Changing a minibinder against an Aspergillus CENP-V/GFA domain protein

The starting design is a 63-residue minibinder that lays its second helix across a CENP-V/GFA domain-containing protein from Aspergillus, possibly represented here by just one domain.

Target: MPYIGQCNCASVRISLPQPPANSVICHCTNCKKAGGGLFSVNYLVDENDMTVEDPNEVKKVYQDPNTRSGNKISRHFCSSCGSPLYTLTPGRPGKAFLKAPLFESIAPPSMAVFEEKQEAWAKVHL

Starting design: VNEASFSPRELLEDSEALDEEEFAMLLAEFGGDRDYDRLFDEDGRLSEKEAKRFEKLYRRFAQ

This is the structural model for those sequences.
Amino acid sequence: MPYIGQCNCASVRISLPQPPANSVICHCTNCKKAGGGLFSVNYLVDENDMTVEDPNEVKKVYQDPNTRSGNKISRHFCSSCGSPLYTLTPGRPGKAFLKAPLFESIAPPSMAVFEEKQEAWAKVHL
Amino acid sequence: VNEASFSPRELLEDSEALDEEEFAMLLAEFGGDRDYDRLFDEDGRLSEKEAKRFEKLYRRFAQ
Repeated sequence: MPYIGQCNCASVRISLPQPPANSVICHCTNCKKAGGGLFSVNYLVDENDMTVEDPNEVKKVYQDPNTRSGNKISRHFCSSCGSPLYTLTPGRPGKAFLKAPLFESIAPPSMAVFEEKQEAWAKVHL
Repeated sequence: VNEASFSPRELLEDSEALDEEEFAMLLAEFGGDRDYDRLFDEDGRLSEKEAKRFEKLYRRFAQ
């Protein structure tokens, strides 16, 4: 059964052939800003496994130059509702960091990175 | 190259080859479906076998 998610306004739908086994939490500052939360929850997927349906052409890309590497990270988002969708980097062609909250059932995280940036008043149990 | 250069945390601290989000992608690919924490010893170091695998992935990301 395909695993289907959508942005808040449902204009952009993204599907995978099957749900991922696990997700990854990232506490970095850019993830917090991009999503407006205390951390991001992501699936590392092959770009070719994602089917992106955007019939109204509302998905946009922000080429984020604010990176330590100097690479511009491509942040794909819905311009109609603001939902972050996935990121790409020239540093790893062919892979995407897909935002797990687009999906109703979210696979549990197998790891969290940059936990030292976690707010002291919030704890995440893996 | 010393053993410290194969520690993921020390590699990030010593290099600006990867952004933090790119490093998270690298670690996600490295861990896969495995128990990520079990791959490291008490000091946060990888076995020689895993360190070679990590270095191969790192080169792909950092080019």

On that helix, Glu20, Glu21 and Glu22 form salt bridges and hydrogen bonds, while Ala24, Met25 and Ala28 gather around the target's Phe97. The preceding loop runs past target Arg68. All structures and binding outcomes here come from a predictive model, and none has been measured. Each mutant is made from the best design so far, called the parent, and is carried forward only if it ranks higher. Changed residues always belong to the binder.

1. Problem: Glu16 grazes target Arg68 and Ser69, while Glu29 touches Leu44 and forms a salt bridge with Arg92. What follows from changing glutamate 16 to proline and glutamate 29 to isoleucine? Solution: The mutant ranks lower. Its placement is uncertain, but isoleucine cannot keep the salt bridge, and proline may constrain the loop.

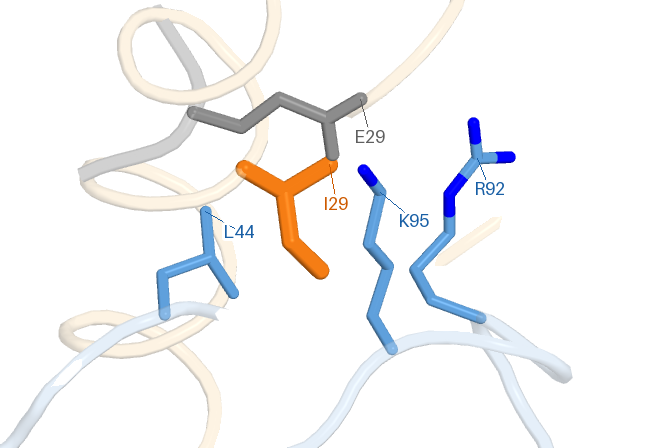
Glutamate 29 to isoleucine, with the old side chain gray, the new one orange, and target Leu44, Arg92 and Lys95 blue. Here and below, any dashes link polar atoms that lie close in one sampled model; only those that persist from model to model count as bonds in the text.

2. Problem: Glu22 hydrogen-bonds to target Ser69, Asn71 and Thr89, and Met25 lies against Leu44, Thr89, Lys95 and Phe97. What about glutamate 22 to phenylalanine with methionine 25 to glutamine? Solution: The predicted effect is strongly negative. No reliable pose emerges, though the pair plausibly mismatches both a polar site and a greasy one.

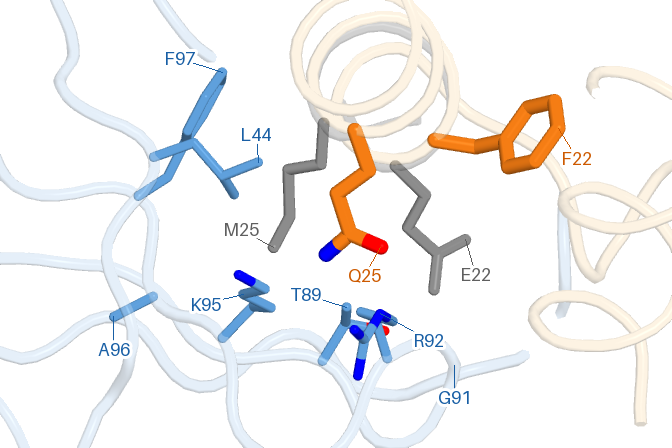
Glutamate 22 to phenylalanine and methionine 25 to glutamine, overlaid on the parent's pose near target Leu44, Thr89 and Phe97.

3. Problem: Asp19 touches target Thr67 and Ile73 and hydrogen-bonds to the Arg68 backbone, while Phe61 rests against Arg92. How do aspartate 19 to serine and phenylalanine 61 to tyrosine fare? Solution: Together they are predicted to be harmless, ranking about level with the parent, which stays. Ser19 meets target Asn66 instead, and Tyr61 keeps the Arg92 contact, as suits a similar ring.

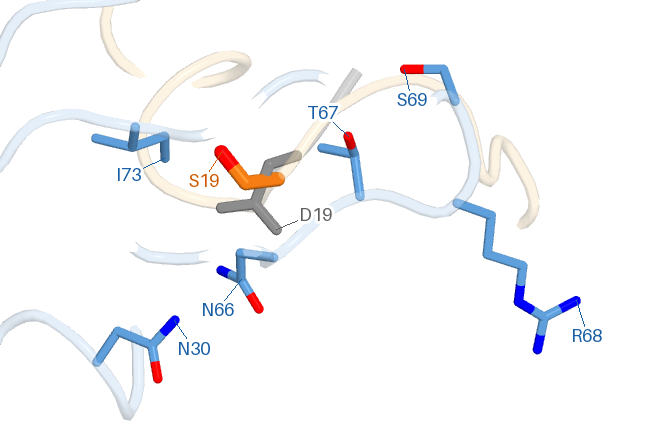
Aspartate 19 to serine near target Asn66, Thr67 and Arg68.

4. Problem: Leu18 brushes target Arg68 and Ser69. Glu21 pairs with target Arg75 and Lys99, hydrogen-bonds to Thr87 and touches Cys31. What comes of leucine 18 to valine and glutamate 21 to histidine? Solution: They are predicted to diminish binding. The pose is unresolved, but losing a negative charge between two positive partners is a likely cost.

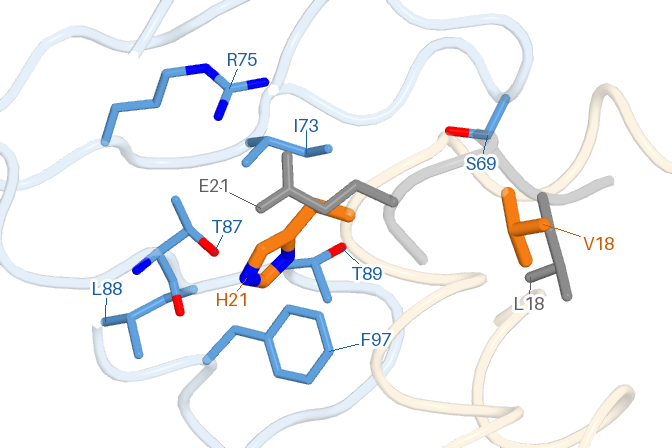
Leucine 18 to valine and glutamate 21 to histidine, overlaid on the parent's pose near target Ser69, Arg75 and Thr87.

5. Problem: Leu27 contacts target Val113, and Phe61 contacts target Arg92. What happens with leucine 27 to methionine and phenylalanine 61 to tyrosine? Solution: This mutant ranks far higher and becomes the parent. Met27 reaches target Met111 as well as Val113, while Tyr61 stays against Arg92. Flexible methionine may cover the hydrophobic patch better, though neither change is tested alone.

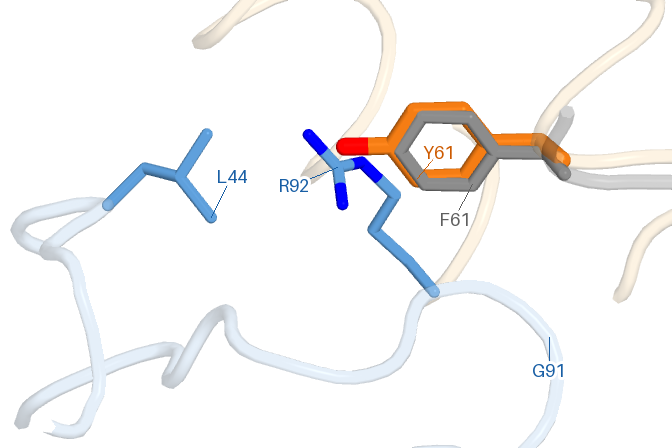
Phenylalanine 61 to tyrosine near target Leu44, Gly91 and Arg92.

6. Problem: Leu18 skims target Arg68 and Ser69, and Tyr61 leans on Arg92. What of leucine 18 to isoleucine with tyrosine 61 to arginine? Solution: The predicted effect is negative. Ile18 hardly reaches target Arg68, Arg61 lies against target Gly91, and binder Glu21 loses its bridge to Arg75. An aromatic ring probably suits the positive Arg92 better than another arginine does.

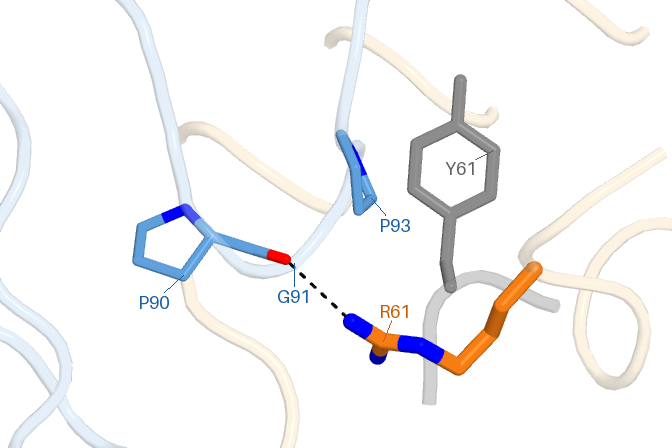
Tyrosine 61 to arginine near target Pro90, Gly91 and Pro93, with the parent overlaid on the new pose.

7. Problem: Met25 sits among target Leu44, Thr89, Lys95 and Phe97, while Gly31 only just reaches Met111. How do methionine 25 to phenylalanine and glycine 31 to leucine fare? Solution: They are predicted to boost binding, and both pass into the new parent. Phe25 keeps those neighbours and adds target Ala96, and Leu31 settles against Met111. Both may bury more nonpolar surface, and leucine also favors a helix more than glycine does.

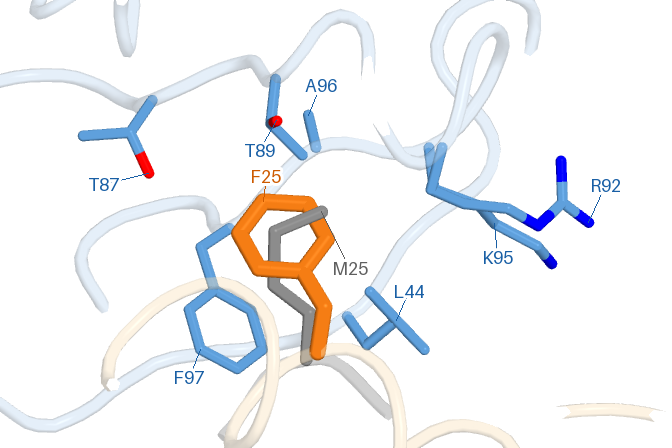
Methionine 25 to phenylalanine near target Leu44, Ala96 and Phe97.

8. Problem: Asp19 touches target Thr67 and bonds to the Arg68 backbone. Glu20 touches target Cys28 and Phe114 and pairs with Lys117. What about aspartate 19 to asparagine and glutamate 20 to tryptophan? Solution: The mutant ranks far lower. Asn19 hydrogen-bonds to target Ser69, and Trp20 keeps Cys28 and Phe114 but lacks the salt bridge. Removing two acids near Arg68 and Lys117 may be responsible.

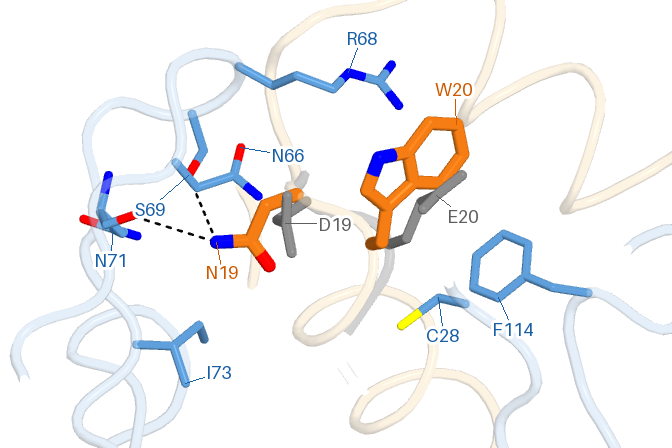
Aspartate 19 to asparagine and glutamate 20 to tryptophan near target Cys28, Ser69 and Phe114.

9. Problem: Phe25 contacts target Leu44, Thr89, Lys95, Ala96 and Phe97, whereas Asp35 has no lasting partner. What follows phenylalanine 25 to methionine with aspartate 35 to threonine? Solution: The pair is predicted to be harmful. Met25 misses Lys95 and Ala96, and binder Ala28 loses Phe97. Thr35 stays off the interface, so poorer filling at position 25 seems the likelier cause.

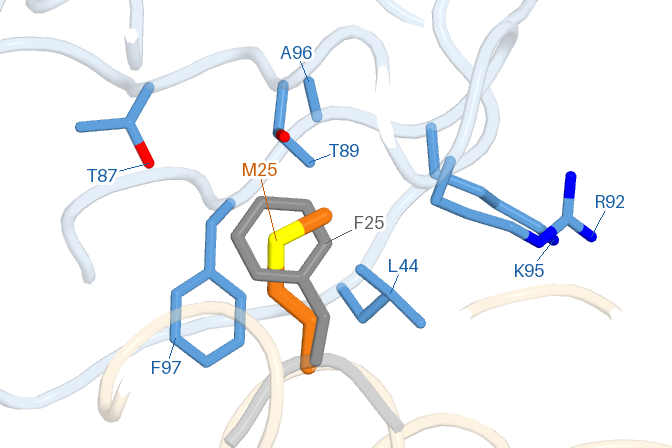
Phenylalanine 25 to methionine near target Lys95, Ala96 and Phe97.

10. Problem: Pro8 makes no stable contact, and Phe25 occupies the patch around target Phe97. What do proline 8 to leucine and phenylalanine 25 to methionine do? Solution: The mutant ranks lower. Leu8 finds no partner, and Met25 again reaches only target Leu44, Thr89 and Phe97. A repeat with a different companion change strengthens the case for the ring.

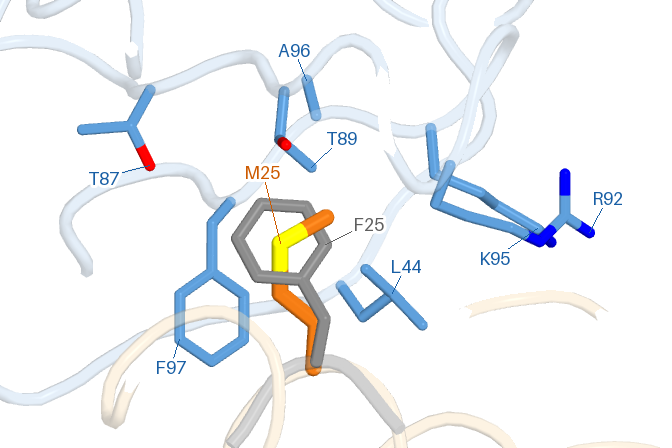
Phenylalanine 25 to methionine near target Leu44, Thr89 and Phe97.

11. Problem: Leu12 touches target Phe114 and bonds through its backbone to Arg68, while Asp19 engages Thr67 and Arg68. What of leucine 12 to glutamate and aspartate 19 to alanine? Solution: They are predicted to diminish binding. Glu12 adds a hydrogen bond to the Phe114 backbone but sits near target Glu116, and Ala19 meets target Thr67, Ser69 and Ile73. Charge repulsion and binder Glu20's lost bridge to Lys117 may outweigh the gains.

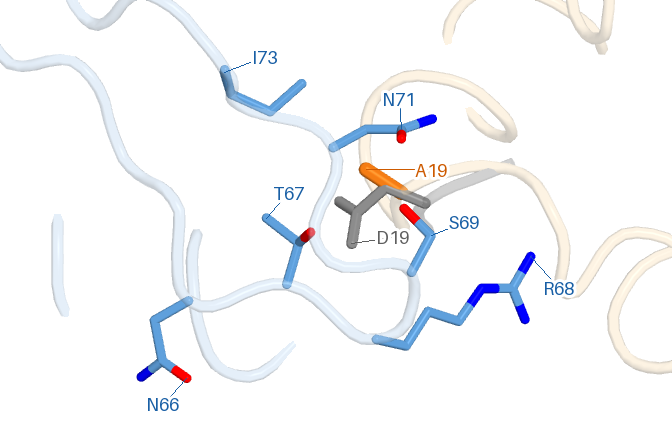
Aspartate 19 to alanine near target Thr67, Ser69 and Ile73.

12. Problem: Leu12 meets target Arg68 and Phe114, and Phe25 covers the Phe97 patch. How does leucine 12 to glutamate combine with phenylalanine 25 to methionine? Solution: The predicted effect is sharply negative. Glu12 again bonds to Phe114 close to target Glu116, Met25 misses target Ala96, and binder Ala28 loses target Val24 and Phe97. Repulsion and looser packing probably add up.

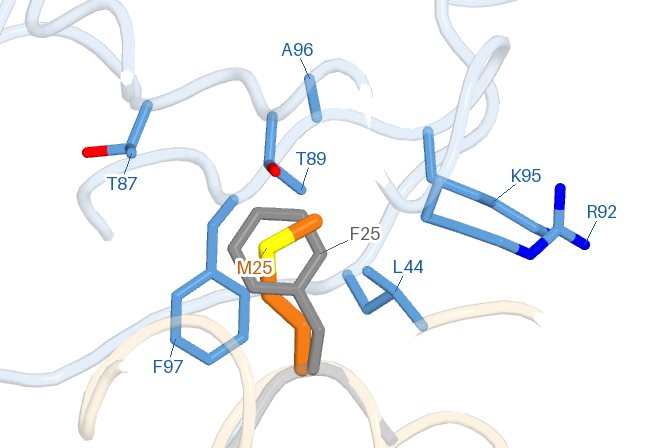
Phenylalanine 25 to methionine near target Leu44, Lys95 and Ala96.

13. Problem: Leu12 and Asp19 both bond to target Arg68, and touch Phe114 and Thr67 respectively. What about leucine 12 to glutamate with aspartate 19 to serine? Solution: This mutant ranks far lower. Glu12 approaches target Glu116, Ser19 meets target Thr67 and Ser69, and binder Glu20 and Glu21 lose their bridges to Lys117 and Arg75. Since mutant 3 tolerates Ser19, suspicion falls on Glu12 or the combination.

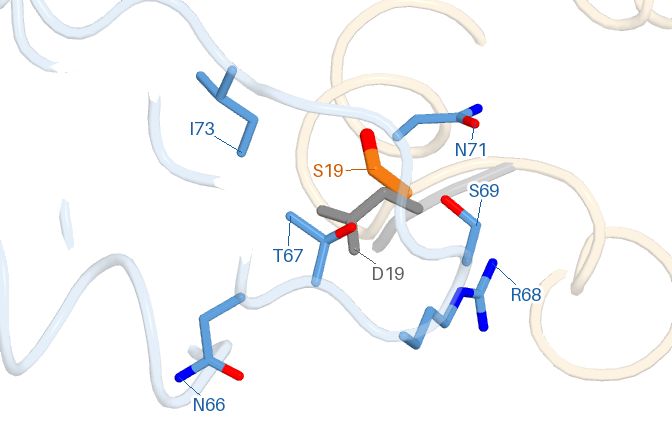
Aspartate 19 to serine near target Thr67, Arg68 and Ser69.

14. Problem: Leu18 lightly brushes target Arg68 and Ser69, while Glu20 meets Cys28 and Phe114 and pairs with Lys117. What comes of leucine 18 to tryptophan and glutamate 20 to phenylalanine? Solution: They are predicted to be very harmful. The binder cannot be placed reliably, so added bulk and the missing charge are only possible explanations.

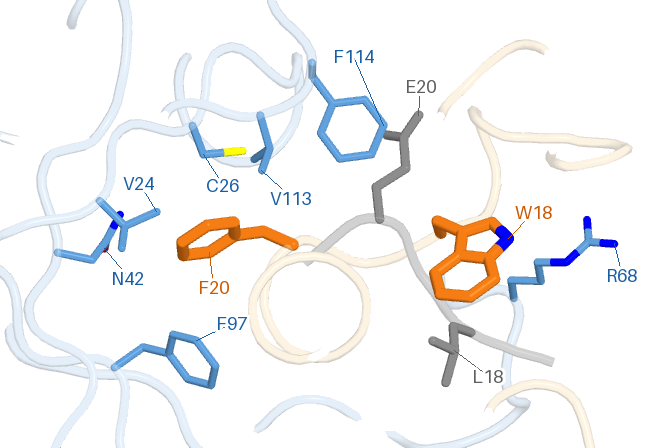
Leucine 18 to tryptophan and glutamate 20 to phenylalanine near target Arg68, Phe97 and Phe114.

15. Problem: Leu12 contacts target Arg68 and Phe114, and Leu18 grazes Arg68 and Ser69. How do leucine 12 to lysine and leucine 18 to methionine fare? Solution: They are predicted to diminish binding greatly. Lys12 gains a salt bridge to target Glu116, and the Met18 backbone bonds to Arg68. However, binder Arg9 loses its hold on Phe114 and Glu116. Lysine may displace it, though this exchange does not clearly explain so large a drop.

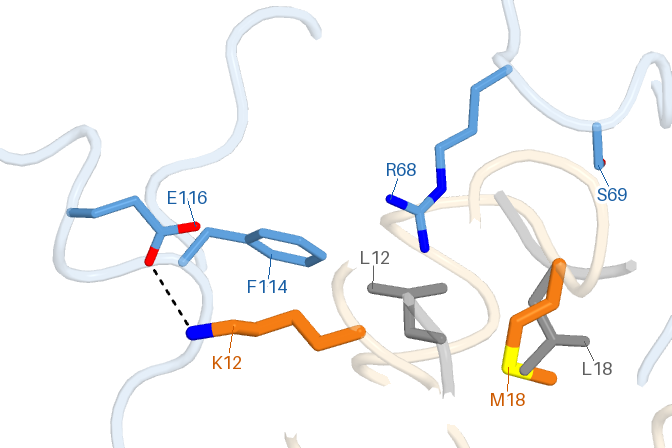
Leucine 12 to lysine and leucine 18 to methionine near target Arg68, Phe114 and Glu116.

16. Problem: Asp19 engages target Thr67 and Arg68, and Glu22 hydrogen-bonds to Ser69, Asn71 and Thr89. What follows aspartate 19 to glutamate and glutamate 22 to lysine? Solution: The mutant ranks far lower. Glu19 touches Thr67 and bonds to Ser69, but Lys22 makes only glancing contacts. Charged lysine cannot accept hydrogen bonds as a carboxylate does, which probably undoes this polar cluster.

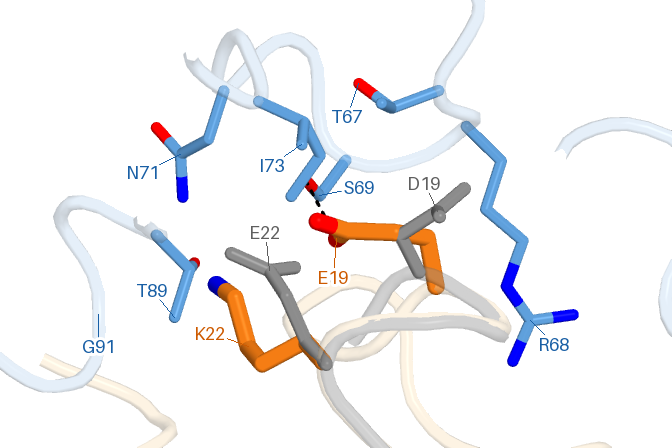
Aspartate 19 to glutamate and glutamate 22 to lysine near target Ser69, Asn71 and Thr89.

17. Problem: Ala28 nestles against target Val24, Leu44 and Phe97, and Arg60 lies near the target's like-charged Arg92. What of alanine 28 to valine with arginine 60 to alanine? Solution: The predicted effect is strongly negative. Val28 keeps the same neighbours and Ala60 has no steady partner, while binder Ala24 and Glu29 lose target Cys26 and Leu44 respectively. Branched valine may wedge the helix away, although Arg60 could also matter.

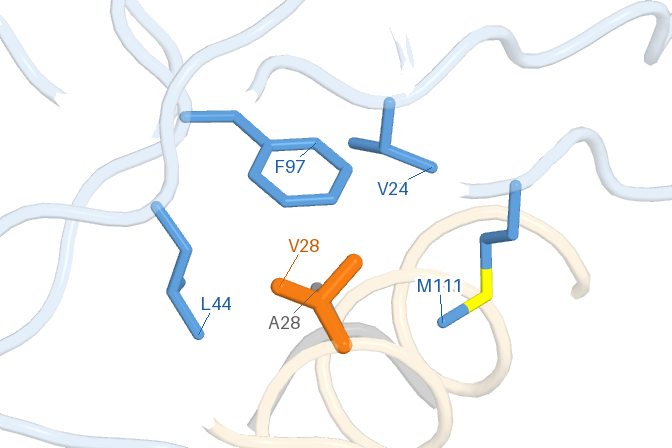
Alanine 28 to valine near target Val24, Leu44 and Phe97.

18. Problem: Arg9 touches target Phe114 and pairs with Glu116, while Asp19 meets Thr67 and the Arg68 backbone. What do arginine 9 to asparagine and aspartate 19 to phenylalanine do? Solution: They are predicted to be very harmful. Asn9 disengages, and Phe19 lies against target Asn30, Asn66, Thr67 and Arg68. Binder Leu12 and Ser15 lose their bonds to Arg68, suggesting that new packing cannot replace the polar links.

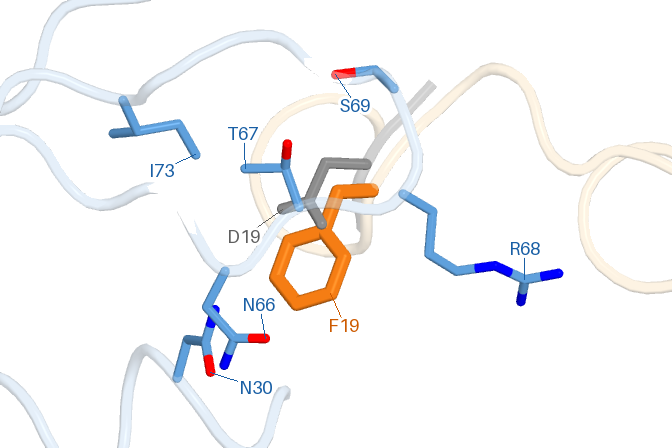
Aspartate 19 to phenylalanine near target Asn30, Asn66 and Arg68.

19. Problem: Glu20 contacts target Cys28, Phe114 and Lys117, and Tyr36 rests on Met111. How do glutamate 20 to aspartate and tyrosine 36 to asparagine fare? Solution: The mutant ranks lower. Asp20 keeps those contacts and adds a salt bridge to target Arg68, which loses its bonds to binder Leu12 and Ser15. Asn36 only skims target Ser110 and Met111. Either the lost bonds or the thinner cover on Met111 could be responsible.

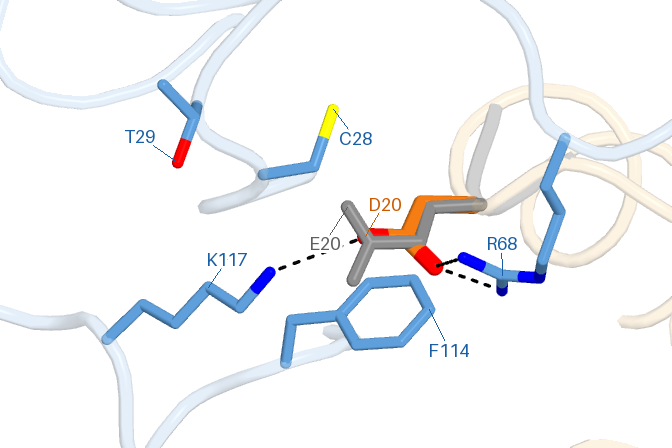
Glutamate 20 to aspartate near target Arg68, Phe114 and Lys117.

The best design is mutant 7, which ranks far higher than the start and has a confidently predicted interface. It carries methionine 25 to phenylalanine, leucine 27 to methionine, glycine 31 to leucine and phenylalanine 61 to tyrosine.

Final design: VNEASFSPRELLEDSEALDEEEFAFLMAEFLGDRDYDRLFDEDGRLSEKEAKRFEKLYRRYAQ

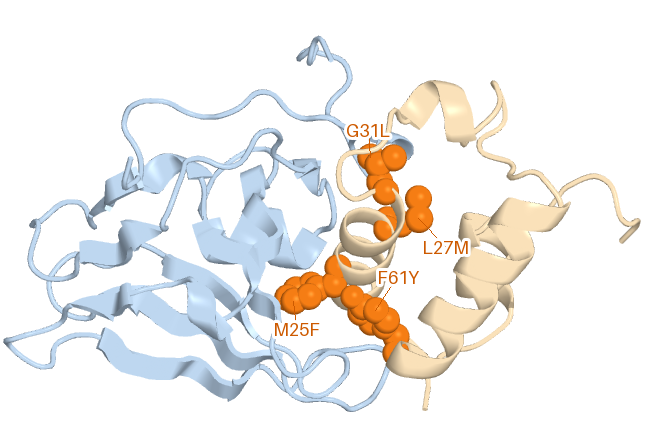
The final complex, with the target pale blue, the binder pale orange and the changed side chains as orange spheres.

The predictions favor a binder helix with an acidic start and a hydrophobic continuation, although paired changes leave each position's share uncertain. Binder Glu20 and Glu21 pair with target Lys117 and Arg75, and Glu22 hydrogen-bonds to target Ser69, Asn71 and Thr89. Further along, they favor an aromatic ring at 25 and a small alanine at 28 against target Leu44 and Phe97, with binder Met27, Leu31 and Tyr36 covering target Met111. At the edges, they favor an aromatic residue at 61 beside target Arg92, binder Arg9 and Leu12 against target Phe114, and a loop that keeps its hydrogen bonds to target Arg68.

The predictions argue against removing the acids at 20 to 22, placing either charge at 12, or enlarging 28. They also suggest that a new contact is a poor bargain when established ones are lost with it.